The target is a gamma-glutamylcyclotransferase from Ectothiorhodospiraceae: MTHATDELMLYFAYGSNMSSARLRARVAGAYPVGIGLLVGYRLAFHVLSRKDGSAKCDAYYTGREADAVYGVLFSLPASELAVLDRYEGHPHLYERGVVEVLRPDGAQWEAQTYIGRQAVAGLRPLDWYREHVLRGAREHELPEAYVAQLAAVAADRDTDAERRARELAIYAPA

The starting binder is a nanobody: DVQLQASGGGSVQAGGSLRLSCVASQNLSNLNFVGWYRQVPGSQRERVALIRDEFVLYAGSVEGRFTISRDNAKNSIYLQMNNLKPEDSAVYYCRAASSNDYWGQGTQVTVSS

A model of the two together, with the target as the first chain:
């Protein structure tokens, strides 16, 4: 019998954690497996971060078959899930659960994901947060129209220059 | 408003093939979700196949036998149905969606043993 801490599990990222550099800085054992589609959900920037007062991504359940959120499946050791929970503010900011993710070949895979607990109207993401989402989307070659939609999301320039530099440092050349 | 016109149904013996067509009245490329559904009298409409960009989903009962495709230049959605079985008999409906749902009128497929 294998222990849960020894097993690889699947995690579906649809926000800033689609950036492999960002995710691996937090969860070193995470490796991308490929893209997927979460059907019945719509991408929204409406989860309030108390740290900076801005919006973070949510996959908002609509139940409509025509709605979908693109993302990236990562494998990671089950023992590292608690680390990811901490960064996601689980259970207070995001709730973790299992979803079925549609693969390009038509397979449906079960994966862990994080869903926002409350939707807050009138928020915008900070520019560096949107950049993390864009970098991840481009890295994994999400559909061009979807990437263009992400790039068009209105974002506020972060006036905290130190925070902005710190957040984006992972993309600087060595 | 988008109008969808389904055609290509008919009667065929088991093991035969049919190709369904669905023509949209407006530019199909603006509709990022398309699919085929079927219904027998007294039952709920069930999904047969859908397509979104490069993603394709088939009902298990038709996988390997049916192929959905779209041709945006012709504003058309197709369902190639091979190795047909009597249980495939139904009215087939095409669907296209974005913020709104659009359905075709249906085309009858009858498979005799």
């Amino acid at each position: 019998m294998t222990h849960a801490t020894d097993e690889l599990m699947l995690y579906f990222a649809y926000g800033s954690n689609m950036s492999s550099a960002r995710l691996r800085a937090r969860v070193a054992g995470a490796y991308p497996v490929g893209i997927g589609l979460l059907v019945g959900y719509r991408l929204a920037f409406h989860v309030l971060s108390r740290k900076d007062g801005s919006a973070k991504c949510d996959a908002y359940y609509t139940g409509r078959e025509a709605d979908a959120v693109y993302g990236v499946l990562f494998s990671l050791p089950a023992s590292e899930l608690a680390v990811l929970d901490r960064y996601e503010g689980h259970p207070h900011l995001y709730e973790r659960g299992v979803v079925e993710v549609l693969r390009p070949d038509g397979a449906q895979w079960e994966a862990q994901t994080y869903i926002g607990r409350q939707a807050v109207a009138g928020l915008r993401p900070l520019d560096w947060y949107r950049e993390h989402v864009l970098r991840g989307a481009r890295e994994h070659e999400l559909p061009e129209a979807y990437v263009a939609q992400l790039a068009a999301v209105a974002a506020d320039r972060d006036t905290d220059a130190e925070r902005r530099a710190r957040e984006l440092a992972i993309y600087a050349p060595a | 408003d988008v109008q969808l016109q389904a055609s290509g149904g008919g009667s065929v013996q088991a093991g035969g093939s049919l190709r369904l067509s669905c023509v949209a009245s407006q530019n199909l490329s603006n509709l990022n979700f398309v699919g085929w559904y079927r219904q027998v009298p007294g039952s709920q409409r069930e999904r047969v196949a859908l397509i979104r960009d490069e993603f394709v989903l088939y009902a298990g009962s038709v996988e390997g036998r049916f192929t959905i495709s779209r041709d945006n230049a012709k504003n058309s959605i197709y369902l190639q149905m091979n190795n047909l079985k009597p249980e495939d008999s139904a009215v087939y409906y095409c669907r296209a969606a974005s913020s709104n749902d659009y359905w075709g009128q249906g085309t009858q497929v009858t498979v005799s043993s």

Residues are numbered sequentially along each chain, not by an antibody scheme. The target site combines strand residues, including I35, G36, L37, V39, A68, Y70, L102 and R103, with loop residues such as R64, E65, A66 and P104. The binder lays CDR2 against the strands, while its framework Y37 and R47 and its CDR3 R95 engage target E65. Nothing here has been made or assayed, so every structure and outcome is computed.

What does D53N+F55K do to the starting binder?

Result: It is predicted to be strongly deleterious. In CDR2, D53 hydrogen-bonds to target Y70, and F55 rests on target I35, G36, L37, Y70, L102, R103 and P104. The mutant cannot be placed reliably. Lysine probably suits this largely nonpolar patch poorly, though either substitution could contribute.

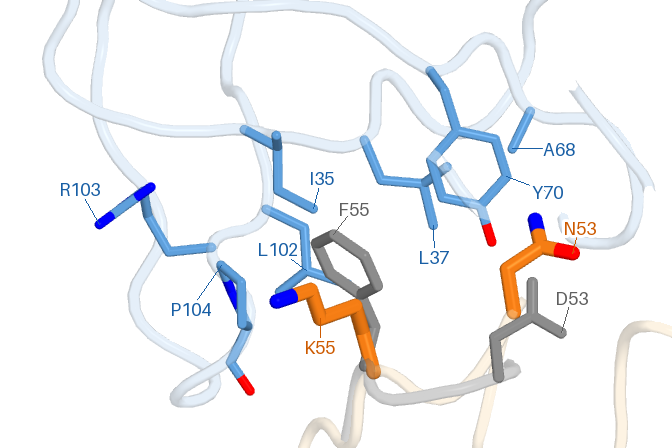
F55K and D53N, overlaid on the earlier pose near target I35, L37, Y70 and P104, with old side chains gray, new ones orange and target residues blue. Dashes in these pictures mark polar contacts in a single prediction; a bond that most other predictions lack is treated as absent in the text.

How does R52K+F55L fare?

Result: The model finds it far less likely to bind. The original R52, also in CDR2, lies against target L37, A66 and A68 and hydrogen-bonds to the backbone of E65 and A66. Both replacements are smaller and may cover less surface, but no dependable pose emerges to show this.

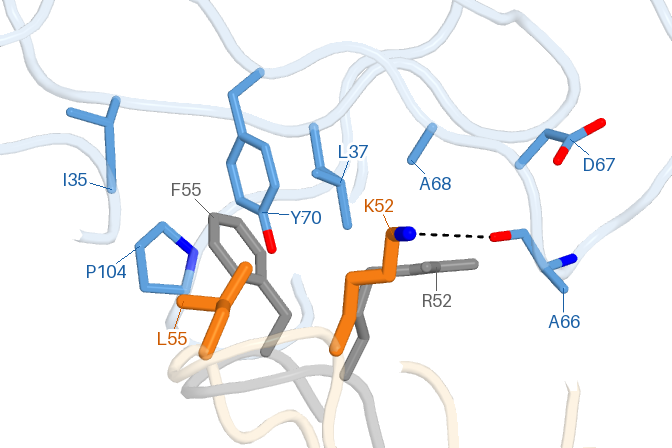
R52K and F55L near target I35, L37, A66 and Y70.

What about R52K+S99D?

Result: This pair is predicted to be neutral. K52 keeps target L37, A68 and the backbone bond to A66, but loses the bond to E65. In CDR3, D99 only grazes target R64, as serine does. The tolerance of lysine here suggests that F55L is the larger problem in the previous mutant.

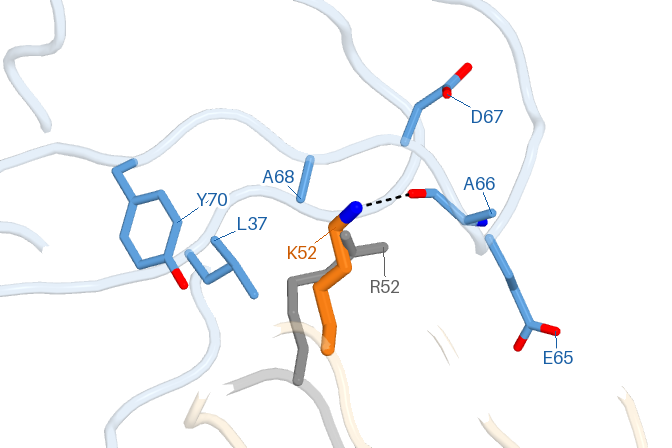
R52K beside target L37, E65, A66 and A68.

What follows from S29L+R52Y?

Result: The mutant is predicted to bind more tightly and becomes the best design so far. Y52 covers target L37, A66 and A68 without arginine's backbone bonds, and binder L57 gains contact with target Q108. Position 29, in CDR1, makes no lasting contact either way. A ring plausibly suits these nonpolar neighbors, although the pair shares the credit.

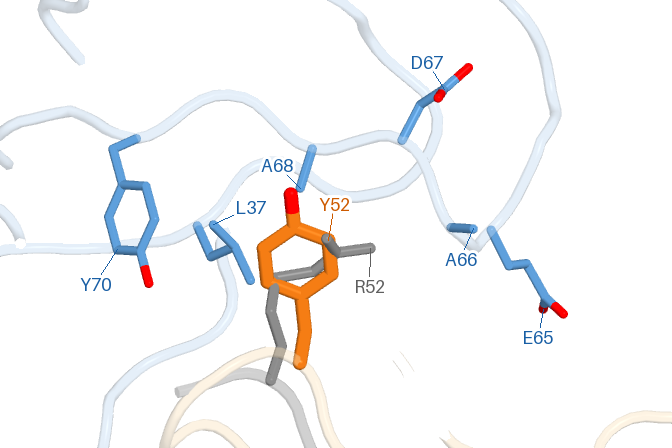
R52Y beside target L37, E65, A66 and A68.

On this background, what does Y52K do?

Result: A much weaker binder is expected. The ring that covers target L37, A66 and A68 is gone, and the model settles on no trustworthy pose. Lysine can stand in for arginine in an earlier mutant, but it does not substitute for tyrosine here.

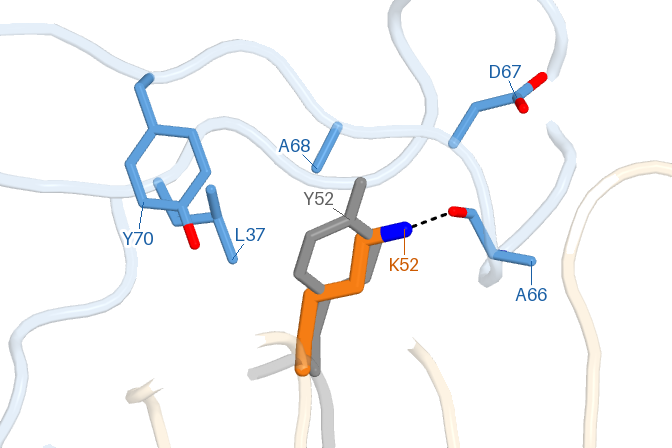
Y52K near target L37, A66, A68 and Y70.

How does the design respond to F55L+R95Q+S99Y?

Result: Predicted binding is far weaker. In the best design so far, R95 lies near the like-charged target R64, and S99 only brushes that residue. Any relief of repulsion is not enough, and the mutant's placement is uncertain. Loss of the F55 ring is again a suspect.

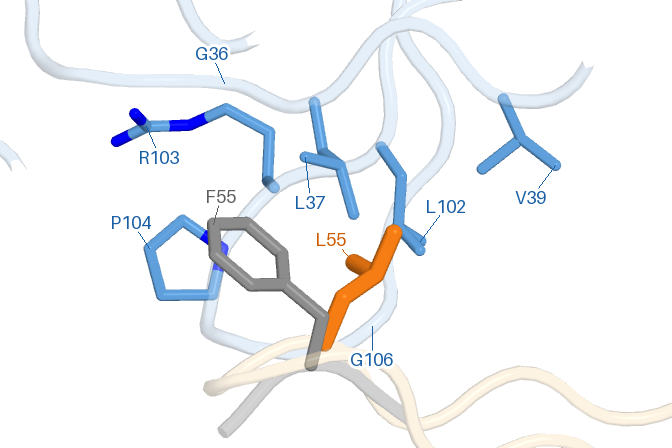
F55L, overlaid on the earlier pose, near target L37, L102, R103 and P104.

And Y52H+F55D+S99G?

Result: By the model, binding is much less likely. Both CDR2 aromatics give way to smaller, more polar residues, while position 99 loses a marginal contact. No reliable pose results. Aspartate would probably be costly to bury against target L37 and L102.

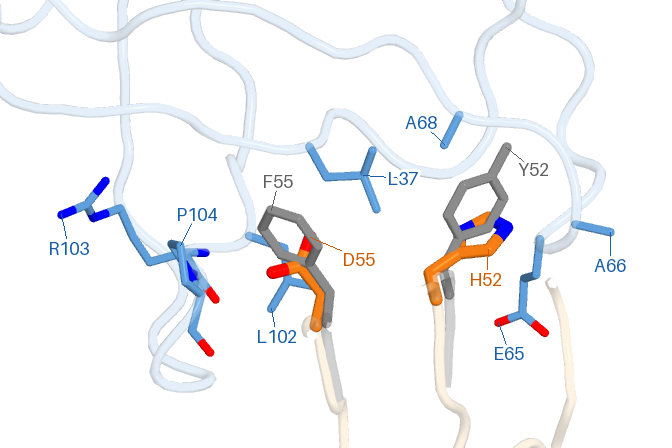
F55D and Y52H, overlaid on the earlier pose, near target L37, A66, L102 and P104.

Where does F33L+Y52R+E54Q lead?

Result: These substitutions are predicted to be deleterious. In CDR1, L33 keeps target E65 but loses A66. R52 retains tyrosine's partners and bonds to the target A66 backbone, while Q54 reaches target I35, where E54 only skims P104. Elsewhere, binder D101 loses a salt bridge to target R64. With such mixed changes, no single cause stands out.

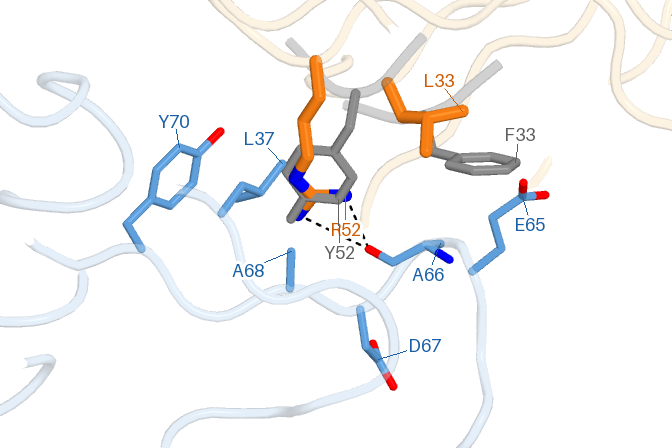
Y52R and F33L near target L37, E65, A66 and A68.

What happens with L31F+F33L+V34M in CDR1?

Result: This is expected to be a stronger binder, and it becomes the best design so far. L33 touches target E65 and A66, as phenylalanine does, while positions 31 and 34 stay off the target. Binder N32 gains a bond to the target A66 backbone. Y52 trades target A66 for V39 and a bond to the E65 backbone, and D53 loses its bond to target Y70. The trio may act by reshaping the loop.

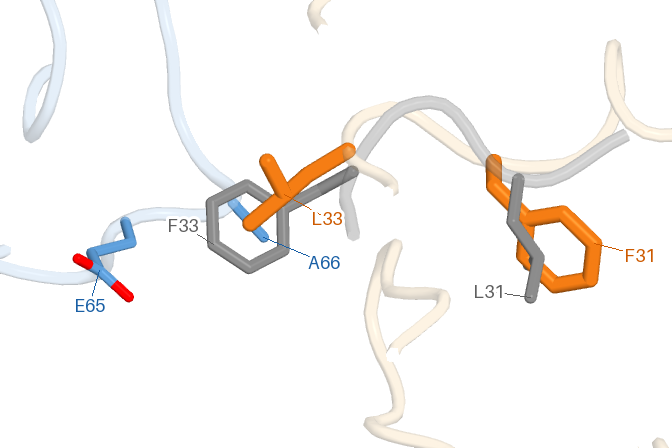
F33L and L31F with target E65 and A66.

What is the effect of L29S+N30S+A97G?

Result: The mutant is predicted to bind more weakly. Positions 29 and 30 have no persistent target contact before or after, and position 97 in CDR3 stays at the edge of target A66. Binder D53 and D101 even regain their bonds to target Y70 and R64, so the contacts do not explain the decline.

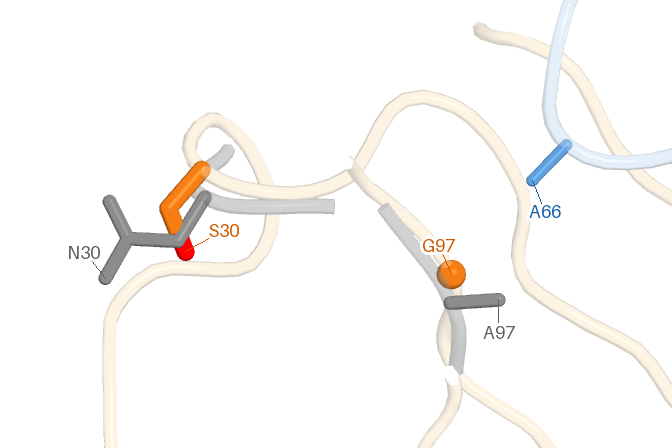
A97G and N30S with target A66.

How about Y52L+F55M+S99D?

Result: The model rates it less likely to bind. M55 keeps all of phenylalanine's partners, and D99 forms a salt bridge with target R42. L52, however, makes only glancing contact with target L37 and V39 and cannot offer tyrosine's bond to the E65 backbone. Looser packing may outweigh the new charge pair.

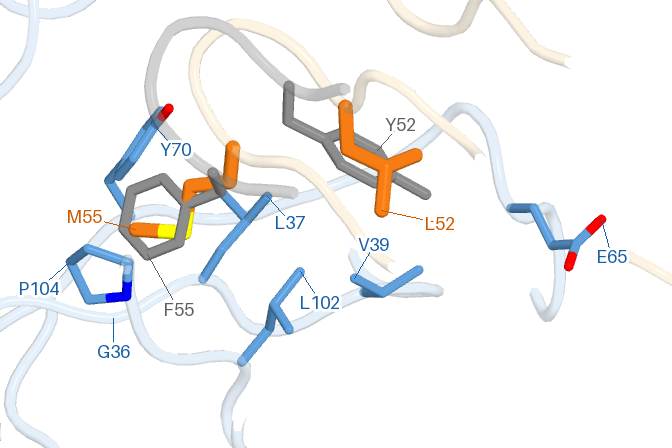
F55M and Y52L near target L37, V39, Y70 and L102.

What does one added hydroxyl, F55Y, do?

Result: The substitution is predicted to be highly deleterious. Y55 touches the same target residues as F55, and D53 regains its bond to target Y70, so the contacts do not account for the result. The hydroxyl may be crowded or lack a hydrogen-bond partner.

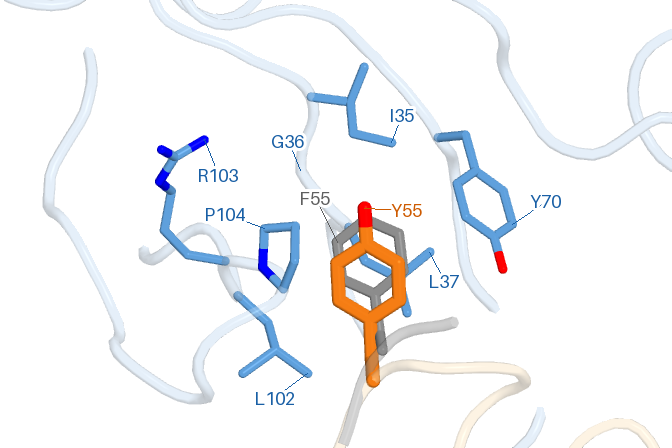
F55Y among target I35, L37, Y70, L102 and P104.

What does F55E do at the same position?

Result: The mutant is expected to be a far weaker binder. The pose changes, and E55 holds none of phenylalanine's target contacts. A carboxylate seems unable to replace the ring's packing, even with target R103 bordering the patch.

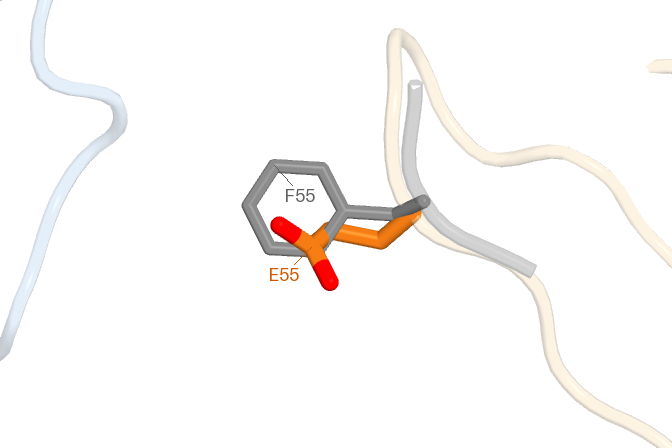
F55E, with the old binder overlaid on the new pose and no target residue close enough to draw.

How does F55R+S98N compare?

Result: It is predicted to bind much more weakly. Arginine puts charge on the nonpolar patch, near target R103. In CDR3, S98 bonds to target R64 through its backbone, which asparagine could in principle also do. Position 55 is thus the likelier cause, though the pose is too uncertain to tell.

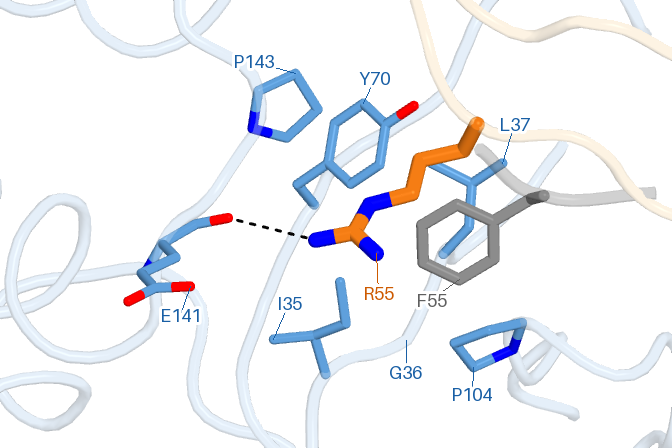
F55R near target I35, L37, Y70 and P104.

What happens with Y52R alone?

Result: The model makes binding far less likely. R52 contacts target L37, A66 and A68 and bonds to the backbone of E65 and A66, but gives up V39. The extra hydrogen bonding apparently cannot make up for a broad, uncharged ring.

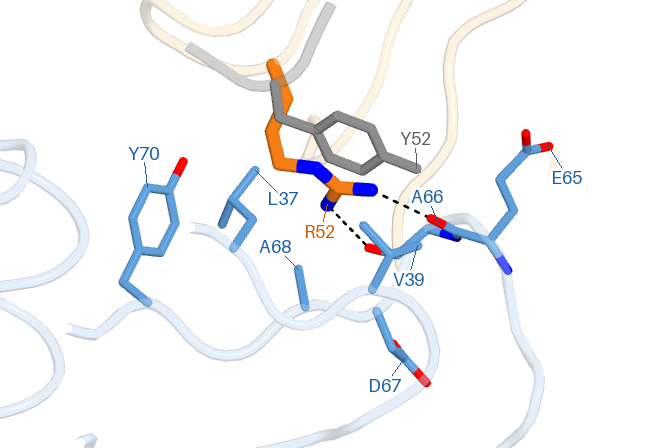
Y52R beside target L37, V39, E65 and A66.

And what of E54G in CDR2?

Result: It is predicted to be beneficial and is carried forward. Glycine, like glutamate, only brushes target P104, but its neighbors gain: the D53 backbone bonds to target Y70, and V56 meets target D105. Glycine's backbone freedom may let the loop settle closer, and removing a negative charge may also help.

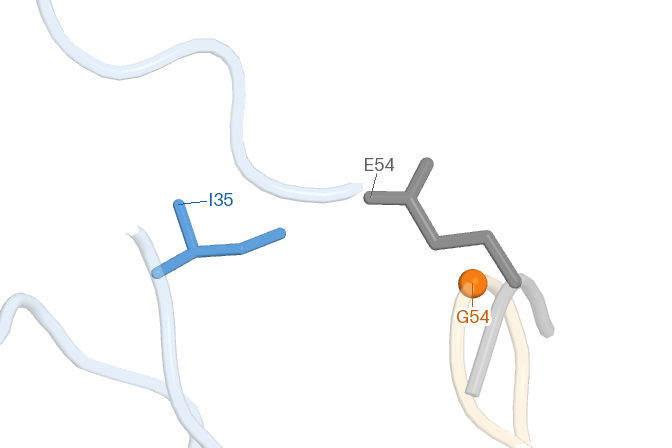
E54G with target I35.

The best design overall carries S29L+L31F+F33L+V34M+R52Y+E54G and is predicted to bind far more tightly than the start, with a confidently modelled interface: DVQLQASGGGSVQAGGSLRLSCVASQNLLNFNLMGWYRQVPGSQRERVALIYDGFVLYAGSVEGRFTISRDNAKNSIYLQMNNLKPEDSAVYYCRAASSNDYWGQGTQVTVSS

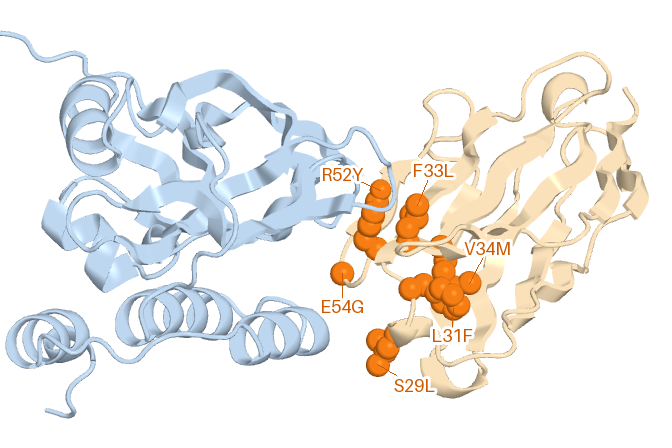
The final complex, with the target pale blue, the binder pale orange and side chains that differ from the start as orange spheres.

What does this target want from a binder? The predictions favor two aromatic side chains in CDR2. Phenylalanine at 55 covers the patch formed by target I35, G36, L37, Y70, L102, R103 and P104. Tyrosine at 52 covers target L37, V39, A68 and L102 while bonding to the E65 backbone. Between them, glycine is preferred to glutamate at 54, and nearby V56 pairs its backbone with that of target P104.

At the target loop, the favored design surrounds E65 with binder Y37, R47 and R95, sets the nonpolar L33 against E65 and A66, and bonds to A66 through N32 and to R64 through S98. These polar contacts persist in the final model, though none is tested alone.

The predictions argue against charge, an aliphatic chain or even an added hydroxyl at 55, and against trading Y52 for a basic or smaller residue. An extra hydrogen bond or salt bridge does not appear to repay the loss of either ring.